# Side-chain swaps in a nanobody against a bacterial phosphotransferase

Target, a bacterial phosphotransferase (possibly one domain of it): MEEERSGKIIVHVDHDLADLIPGYLANRKKDIAAIKEALDKKDMATIRIIGHSMKGSGGGYGFESITDIGRIMEKAAKENNSEDIYLQMTRLDDYLHRLDIVYE

Starting nanobody, numbered sequentially along the chain: AVQLQASGGGFVQPGGSLRLSCAASGFTLSSYVMGWFRQAPGKEREFVSYIFMRLDLTYYADSVKGRFTISRDNSKNTVYLQMNSLRAEDTATYYCAKNFPLVRLSSPSSYKYWGQGTQVTVSS

The two are predicted to dock like this:
Amino acid sequence: MEEERSGKIIVHVDHDLADLIPGYLANRKKDIAAIKEALDKKDMATIRIIGHSMKGSGGGYGFESITDIGRIMEKAAKENNSEDIYLQMTRLDDYLHRLDIVYE
Amino acid sequence: AVQLQASGGGFVQPGGSLRLSCAASGFTLSSYVMGWFRQAPGKEREFVSYIFMRLDLTYYADSVKGRFTISRDNSKNTVYLQMNSLRAEDTATYYCAKNFPLVRLSSPSSYKYWGQGTQVTVSS
């Protein structure tokens, strides 16, 4: 589960998933770039799809915040709520930079 | 210690332009949200704009969109607000601020550190 300590977000992940984690997180960084580009084009459909994907995938690795970000992002895209999309992009970037994974 | 110093205010005619500066010390801008807010006499402090430094992601209040531009210069540890097509209703004391929680970045309560204000007066 996620715990905050000394400015880090600590997530315990099954060591059997260790090989998948770098690729999964790299794709989240690509998602940030894709959402930014979609906002420039007012392409809410792409943002909704990315949000839905994050909502569906975060929990499998123990990244509860990614699931929550995805849920809010998907809802914001459906509602054309750009302020919430900007906030969730900021949350995601901050999360990825503060994430500290402990394999068990 | 974190300090923010806003400057660049003044008197300007309607339709004119001003550029505000917010010099930061005690931290490096690169990983934070910086915001501009304004307060007219007798009114509550209202959101103008913010920038998320790492993504160069900018957001504006509807009342200033298209007229104001937030930017930064990391080498000078400074955030700017370029204000074009100024109107009488833009008259206010302008404050810059550094975020605290990543929640409701258009709310003053999301910002912990505030600079002293700089006065902008738009009058014919």

All structures and binding outcomes here are computed predictions, and none has been measured in an experiment.

## CDR2 and the target helix around D93

Step 1. Which direction does binding move with the nanobody swap F52R?

Result: Sharply downward, by prediction. In CDR2, F52 rests against target T90 and D93, whereas with arginine the model cannot place the nanobody reliably. A positive charge might seem to suit this acidic patch, but it apparently cannot replace the ring. The starting design remains the current lead.

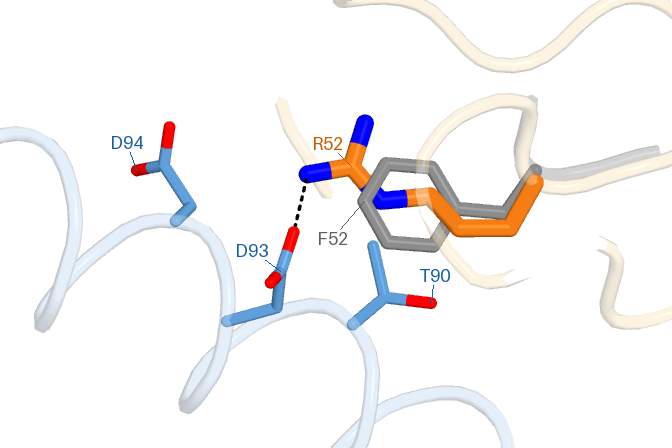
F52R beside target T90, D93 and D94, with the old side chain gray, the new one orange and target residues blue. These views use one predicted model apiece and draw its polar contacts as dashes; the discussion ignores those that don't recur across predictions.

Step 2. Does the F52Y variant hold on to the target more tightly?

Result: Seemingly yes, with a large predicted gain. Y52 keeps the ring against target T90 and D93 and adds hydrogen bonds to D93 and the backbone of D94, so the new hydroxyl probably explains the improvement. Nanobody L102 also gains contact with target R91. This variant becomes the current lead.

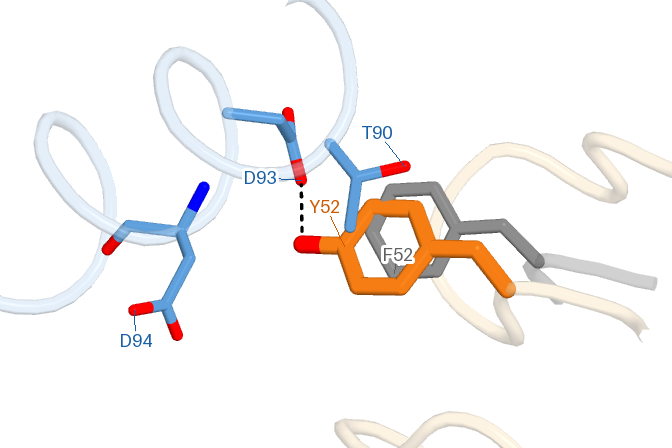
F52Y with target T90, D93 and D94.

## CDR3 near target E83 and L87

Step 3. Would R104F hurt how this binder sticks to the target?

Result: Yes, it is predicted to hurt badly. Either side chain at this CDR3 position only grazes target L87, but nanobody L102 loses its contact with target R91. The local contacts do not explain so large a drop.

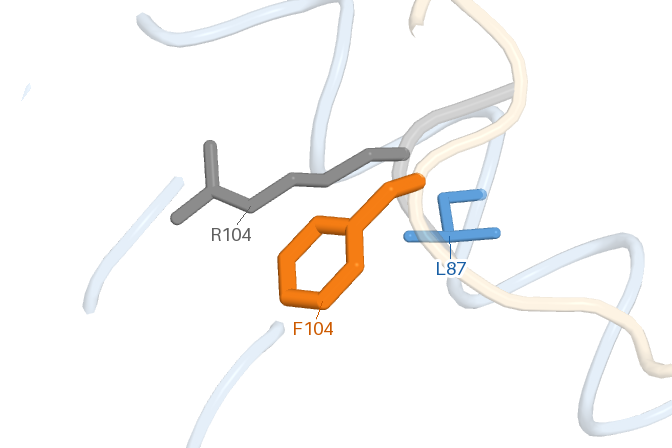
R104F near target L87.

Step 4. Which way does binding go with V103T/R104Y?

Result: Far downward, the model predicts. Nanobody position 103 still just brushes target L87. Y104 gains packing and a hydrogen bond with target E83, yet nanobody L102 again loses target R91. Both aromatic replacements of R104 remove a positive charge near an acidic surface, a possible shared cost, though this step does not separate its swaps.

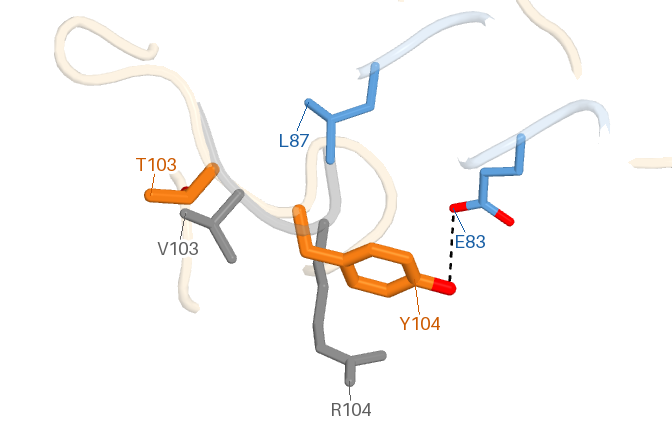
V103T/R104Y with target E83 and L87.

## The loops along the target's helical face

Step 5. Does Y52S/Y59N give a tighter hold?

Result: Seemingly not; the predicted grip loosens greatly. The swaps remove the CDR2 tyrosine lying against target T90 and D93 and the one lying against target E83 and Y86, and no dependable binding arrangement emerges. Small polar side chains probably cannot cover the same surface.

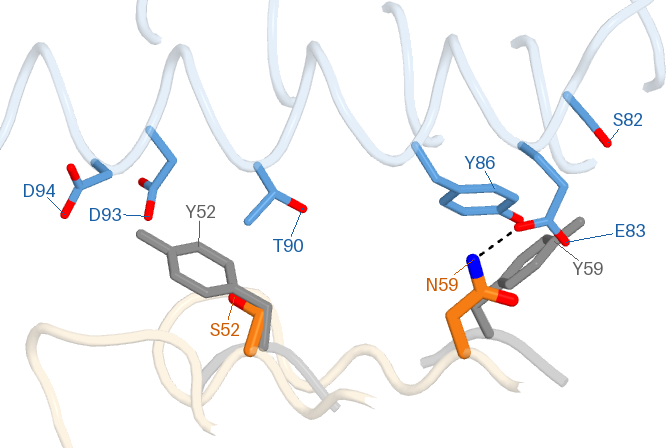
Y52S/Y59N with target E83, Y86, T90, D93 and D94.

Step 6. Would S31G/L57W/L102I weaken binding?

Result: Yes, a large loss is predicted. Nanobody W57 keeps leucine's contacts with target Y86 and M89 and spreads to I32, K36 and T90, while the backbone of nanobody T58 hydrogen-bonds to target Y86. However, I102 lacks the contact with target R91, and nanobody R54 loses its hydrogen bond to target H97. In CDR1, position 31 trades a faint touch on target H97 for one on D94. Broader contact in one place seems not to repay the disturbance elsewhere.

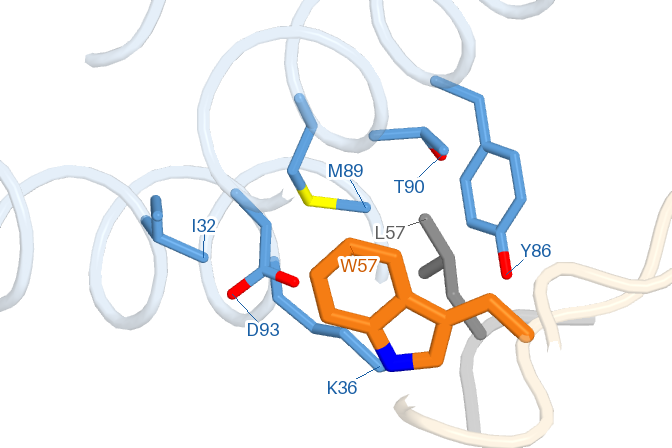
L57W among target I32, K36, Y86, M89 and T90.

Step 7. In which direction does Y52T move binding?

Result: Steeply downward in the prediction, which finds no trustworthy fit. Threonine has a hydroxyl too, but is probably too short to reproduce tyrosine's hydrogen bonds to target D93 and D94, and it has no ring to lay against target T90.

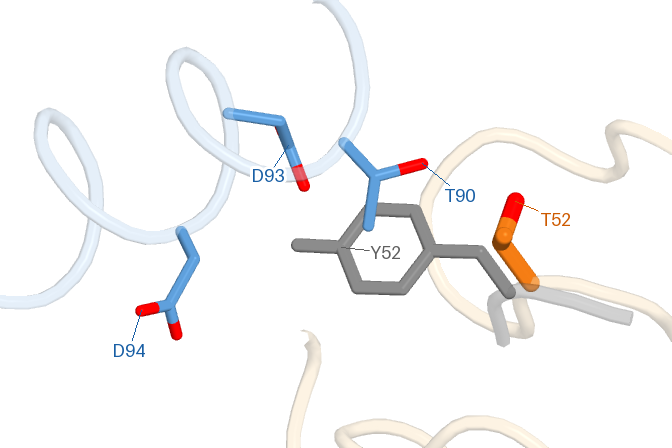
Y52T with target T90, D93 and D94.

Step 8. Does the Y52L variant grip more firmly?

Result: Seemingly not; its modelled grip is far looser and its placement uncertain. Leucine offers hydrophobic bulk without the flat ring or the hydrogen bonds to target D93 and D94. Since phenylalanine supported a defined complex, position 52 appears to need an aromatic shape.

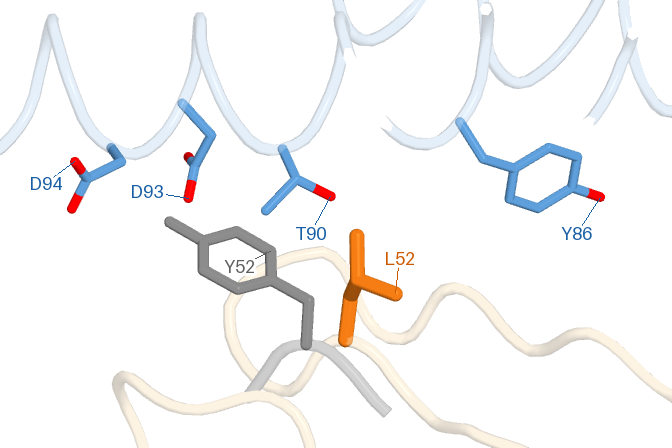
Y52L with target Y86, T90, D93 and D94.

Step 9. Would L55V/Y59F hurt the nanobody's hold?

Result: Yes, it is predicted to hurt. In CDR2, L55 nestles against target I32 and D93, while the shorter V55 only skims target K36 and D93. F59 retains tyrosine's contacts with target E83 and Y86. Lost reach at 55 is a plausible cause, but neither swap is tested alone.

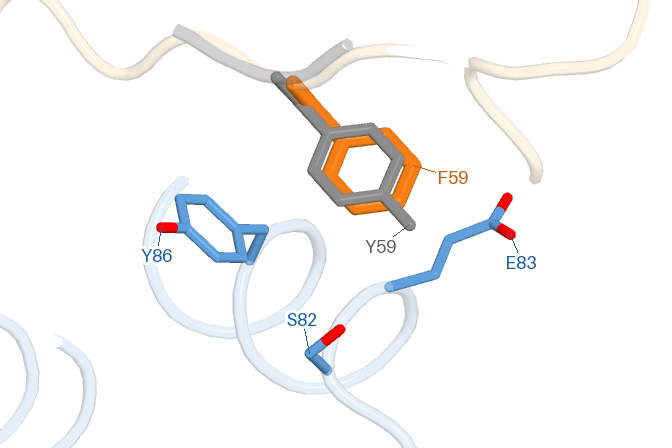
Y59F beside target S82, E83 and Y86.

Step 10. Where does binding go with R54Q/L55Q?

Result: Far downward, as computed, with no reliable docking. Nanobody R54 had a salt bridge to target D93 and both packing and a hydrogen bond with H97. Glutamine removes the charge at 54 and puts a polar group where L55 met hydrophobic target I32. Either change could be costly.

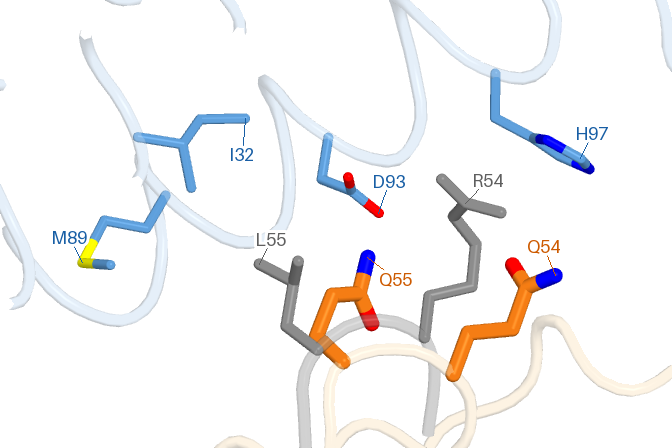
R54Q/L55Q laid onto the earlier design's pose, with target I32, M89, D93 and H97.

Step 11. Does Y52L/L102D/V103G hold the target more tightly?

Result: Seemingly not; predicted binding falls greatly and the complex is left undefined. D102 puts a negative charge where leucine lay against target T90, R91 and acidic D94, and G103 drops a side chain that grazed target L87. Y52L was already very damaging alone, so the cost of the CDR3 swaps is unknown.

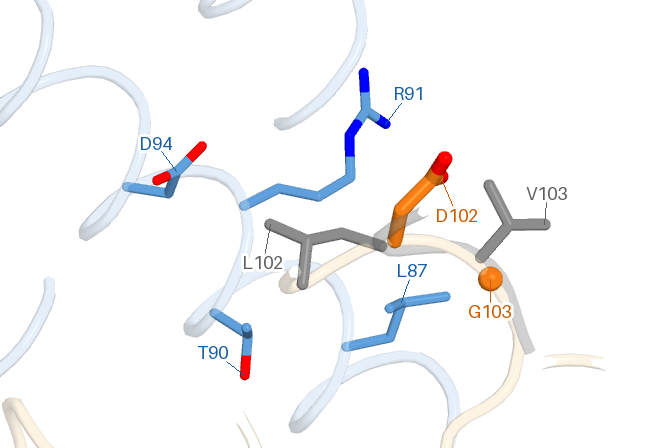
L102D/V103G with target L87, T90, R91 and D94.

Step 12. Would M53L/L102V harm binding?

Result: Yes, it is expected to. Neither residue at nanobody position 53 makes a lasting target contact. V102 gives up leucine's packing against target T90, R91 and D94 for a glancing touch on L87. With step 6, this hints that side chains branched near the backbone suit 102 poorly, though both steps include other swaps.

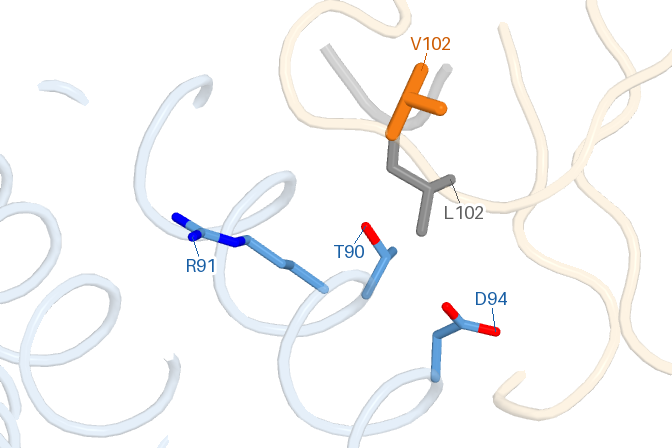
L102V with target T90, R91 and D94.

Step 13. Which direction does binding take with S31F/L55D/V103T?

Result: Strongly downward, by prediction, and the model settles on no convincing arrangement. Nanobody S31 and V103 had only marginal contacts, with target H97 and L87 respectively. D55 brings an acid to where leucine met target I32 and D93, so repulsion is plausible, although the bulk of F31 may also contribute.

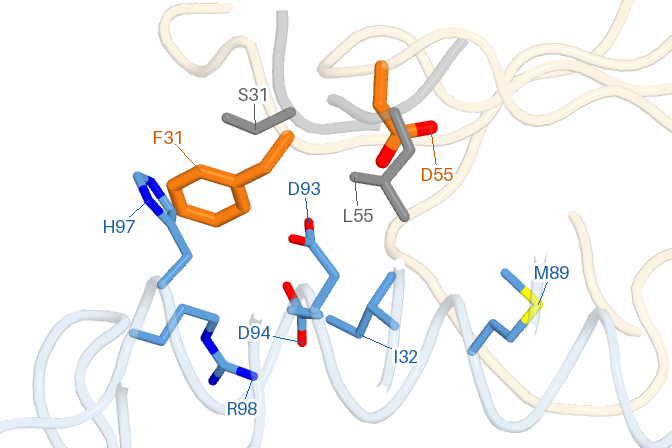
S31F/L55D laid onto the earlier design's pose, with target I32, D93, D94 and H97.

## The target's N-terminal segment and the neighboring helical face

Step 14. Does the F100V/V103T variant hold on more tightly?

Result: Seemingly yes; predicted binding improves. In CDR3, F100 had no consistent target contact, whereas the backbone of V100 hydrogen-bonds to target R5. Nanobody Y32 gains contact with target E4, and T103, like valine, only brushes target L87. Because the new bond uses the backbone, the smaller side chain may act by letting the loop settle differently. Both swaps enter the current lead.

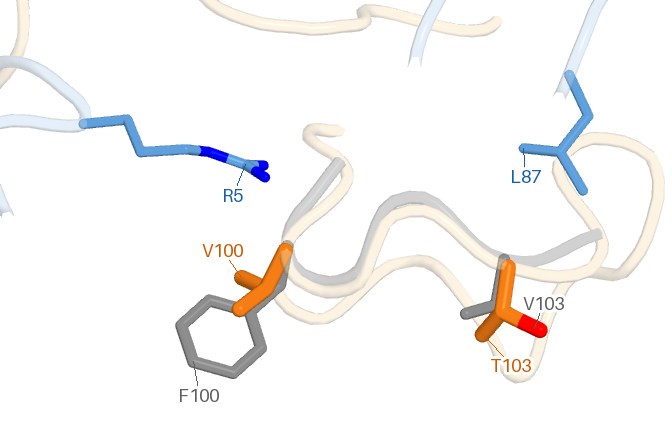
F100V/V103T with target R5 and L87.

Step 15. Would F27Y/V33S hurt how the nanobody sticks?

Result: Yes, severely, the model predicts. These CDR1 positions lose their faint contacts with target E2 and T90 respectively, and the nanobody shifts. Its L105 and S106 gain backbone hydrogen bonds to target E83, but its Y32 leaves target E4, and its V100 and L102 leave target R5. The original residues may help position the loops despite touching little themselves.

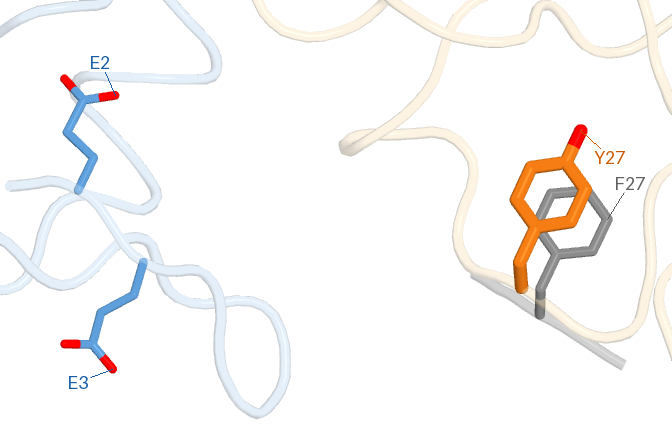
F27Y near target E2 and E3.

Step 16. Which way does Y52N/Y59R move binding?

Result: Far downward in the prediction, with no credible placement. As in step 5, the nanobody loses the rings that cover target T90 and D93 and target E83 and Y86. Any attraction between R59 and target E83 is apparently too little to compensate.

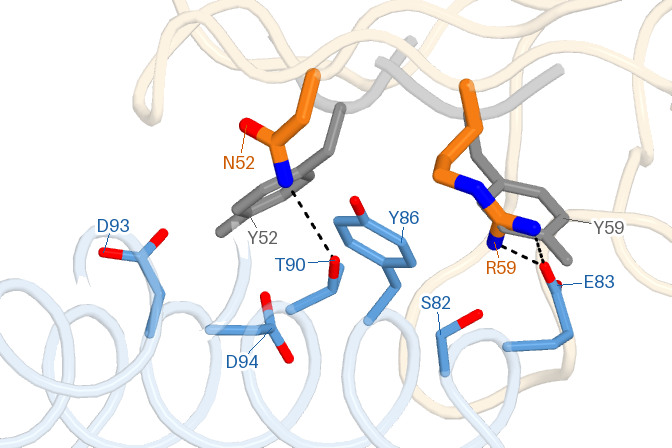
Y52N/Y59R with target E83, Y86, T90, D93 and D94.

Step 17. Does R54L/T58W/Y59F tighten the grip?

Result: Seemingly not; the computed grip is much weaker and the binding geometry unresolved. L54 cannot make arginine's salt bridge to target D93 or its hydrogen bond to H97. W58 adds bulk where threonine hardly reached target Y86, and F59 lacks tyrosine's hydroxyl. Losing R54 is a likely factor, as in step 10, but is not isolated.

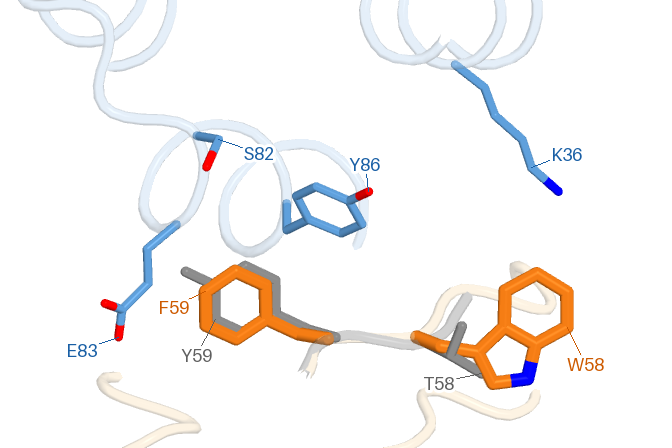
T58W/Y59F laid onto the earlier design's pose, with target K36, S82, E83 and Y86.

Step 18. Would V33D/V100I be harmful to binding?

Result: Yes, it is predicted to be. D33 loses valine's light touch on target T90, and I100 lacks the backbone bond to target R5. The nanobody shifts, bringing its L57 to target K36 and its L105 to target E83. Meanwhile L105 leaves target L87, and nanobody L102 leaves target R5 and T90. The lost contacts seem to outweigh the new ones.

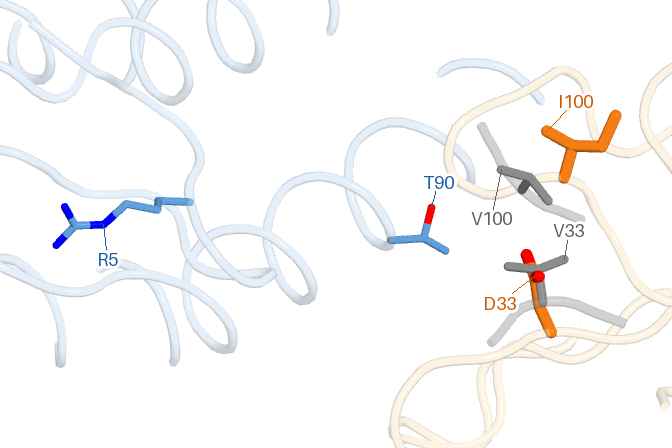
V33D/V100I with target R5 and T90.

Step 19. Which direction does binding move with Y32A/P101D/S106T?

Result: Upward, by prediction. In CDR3, T106 keeps serine's hydrogen bond to target E83 and adds packing there, plausibly through its extra methyl group. A32 gives up target E4, and position 101 has no stable target contact before or after. The nanobody shifts: its V100 and L102 release target R5, and its L105 replaces L102 against target T90. A better fit along the helix may offset the lost N-terminal contacts, though no single swap can be credited. All three join the current lead.

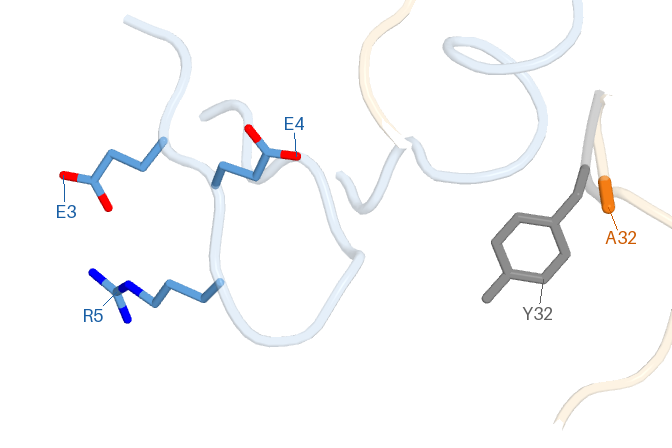
Y32A near target E3, E4 and R5.

## The whole interface

The best design overall is that of step 19. It carries Y32A/F52Y/F100V/P101D/V103T/S106T and is predicted to bind far better than the start, with a confidently modelled interface.

Final sequence: AVQLQASGGGFVQPGGSLRLSCAASGFTLSSAVMGWFRQAPGKEREFVSYIYMRLDLTYYADSVKGRFTISRDNSKNTVYLQMNSLRAEDTATYYCAKNVDLTRLTSPSSYKYWGQGTQVTVSS

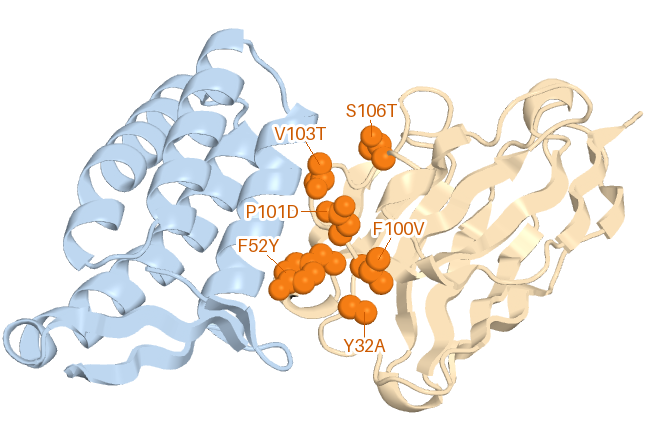
The final complex, with the target pale blue, the nanobody pale orange and side chains that differ from the start as orange spheres.

The predictions favor a binder that covers the target's helical face from E83 to H97. The clearest preference is tyrosine at nanobody position 52, with its ring against target T90 and D93 and hydrogen bonds to D93 and the D94 backbone. Elsewhere in CDR2, on the weaker evidence of combined swaps, they favor arginine at 54 for target D93 and H97, leucine at 55 for target I32, leucine at 57 for target Y86 and M89, and tyrosine at 59 for target E83 and Y86.

In CDR3, they favor leucine at 102 against target R91 and D94, and arginine at 104, which forms a salt bridge with target E83 in the final model. A small hydroxyl side chain at 106 also engages that glutamate. Nanobody L105, never varied, supplies hydrophobic contact with target L87 and T90. Contacts with the target's N-terminal segment appear dispensable.

The predictions disfavor non-aromatic residues at 52 and aromatic ones at 104. More tentatively, they disfavor removing the charge at 54, replacing the leucines at 55 and 102 with shorter or polar side chains, and making position 33 polar.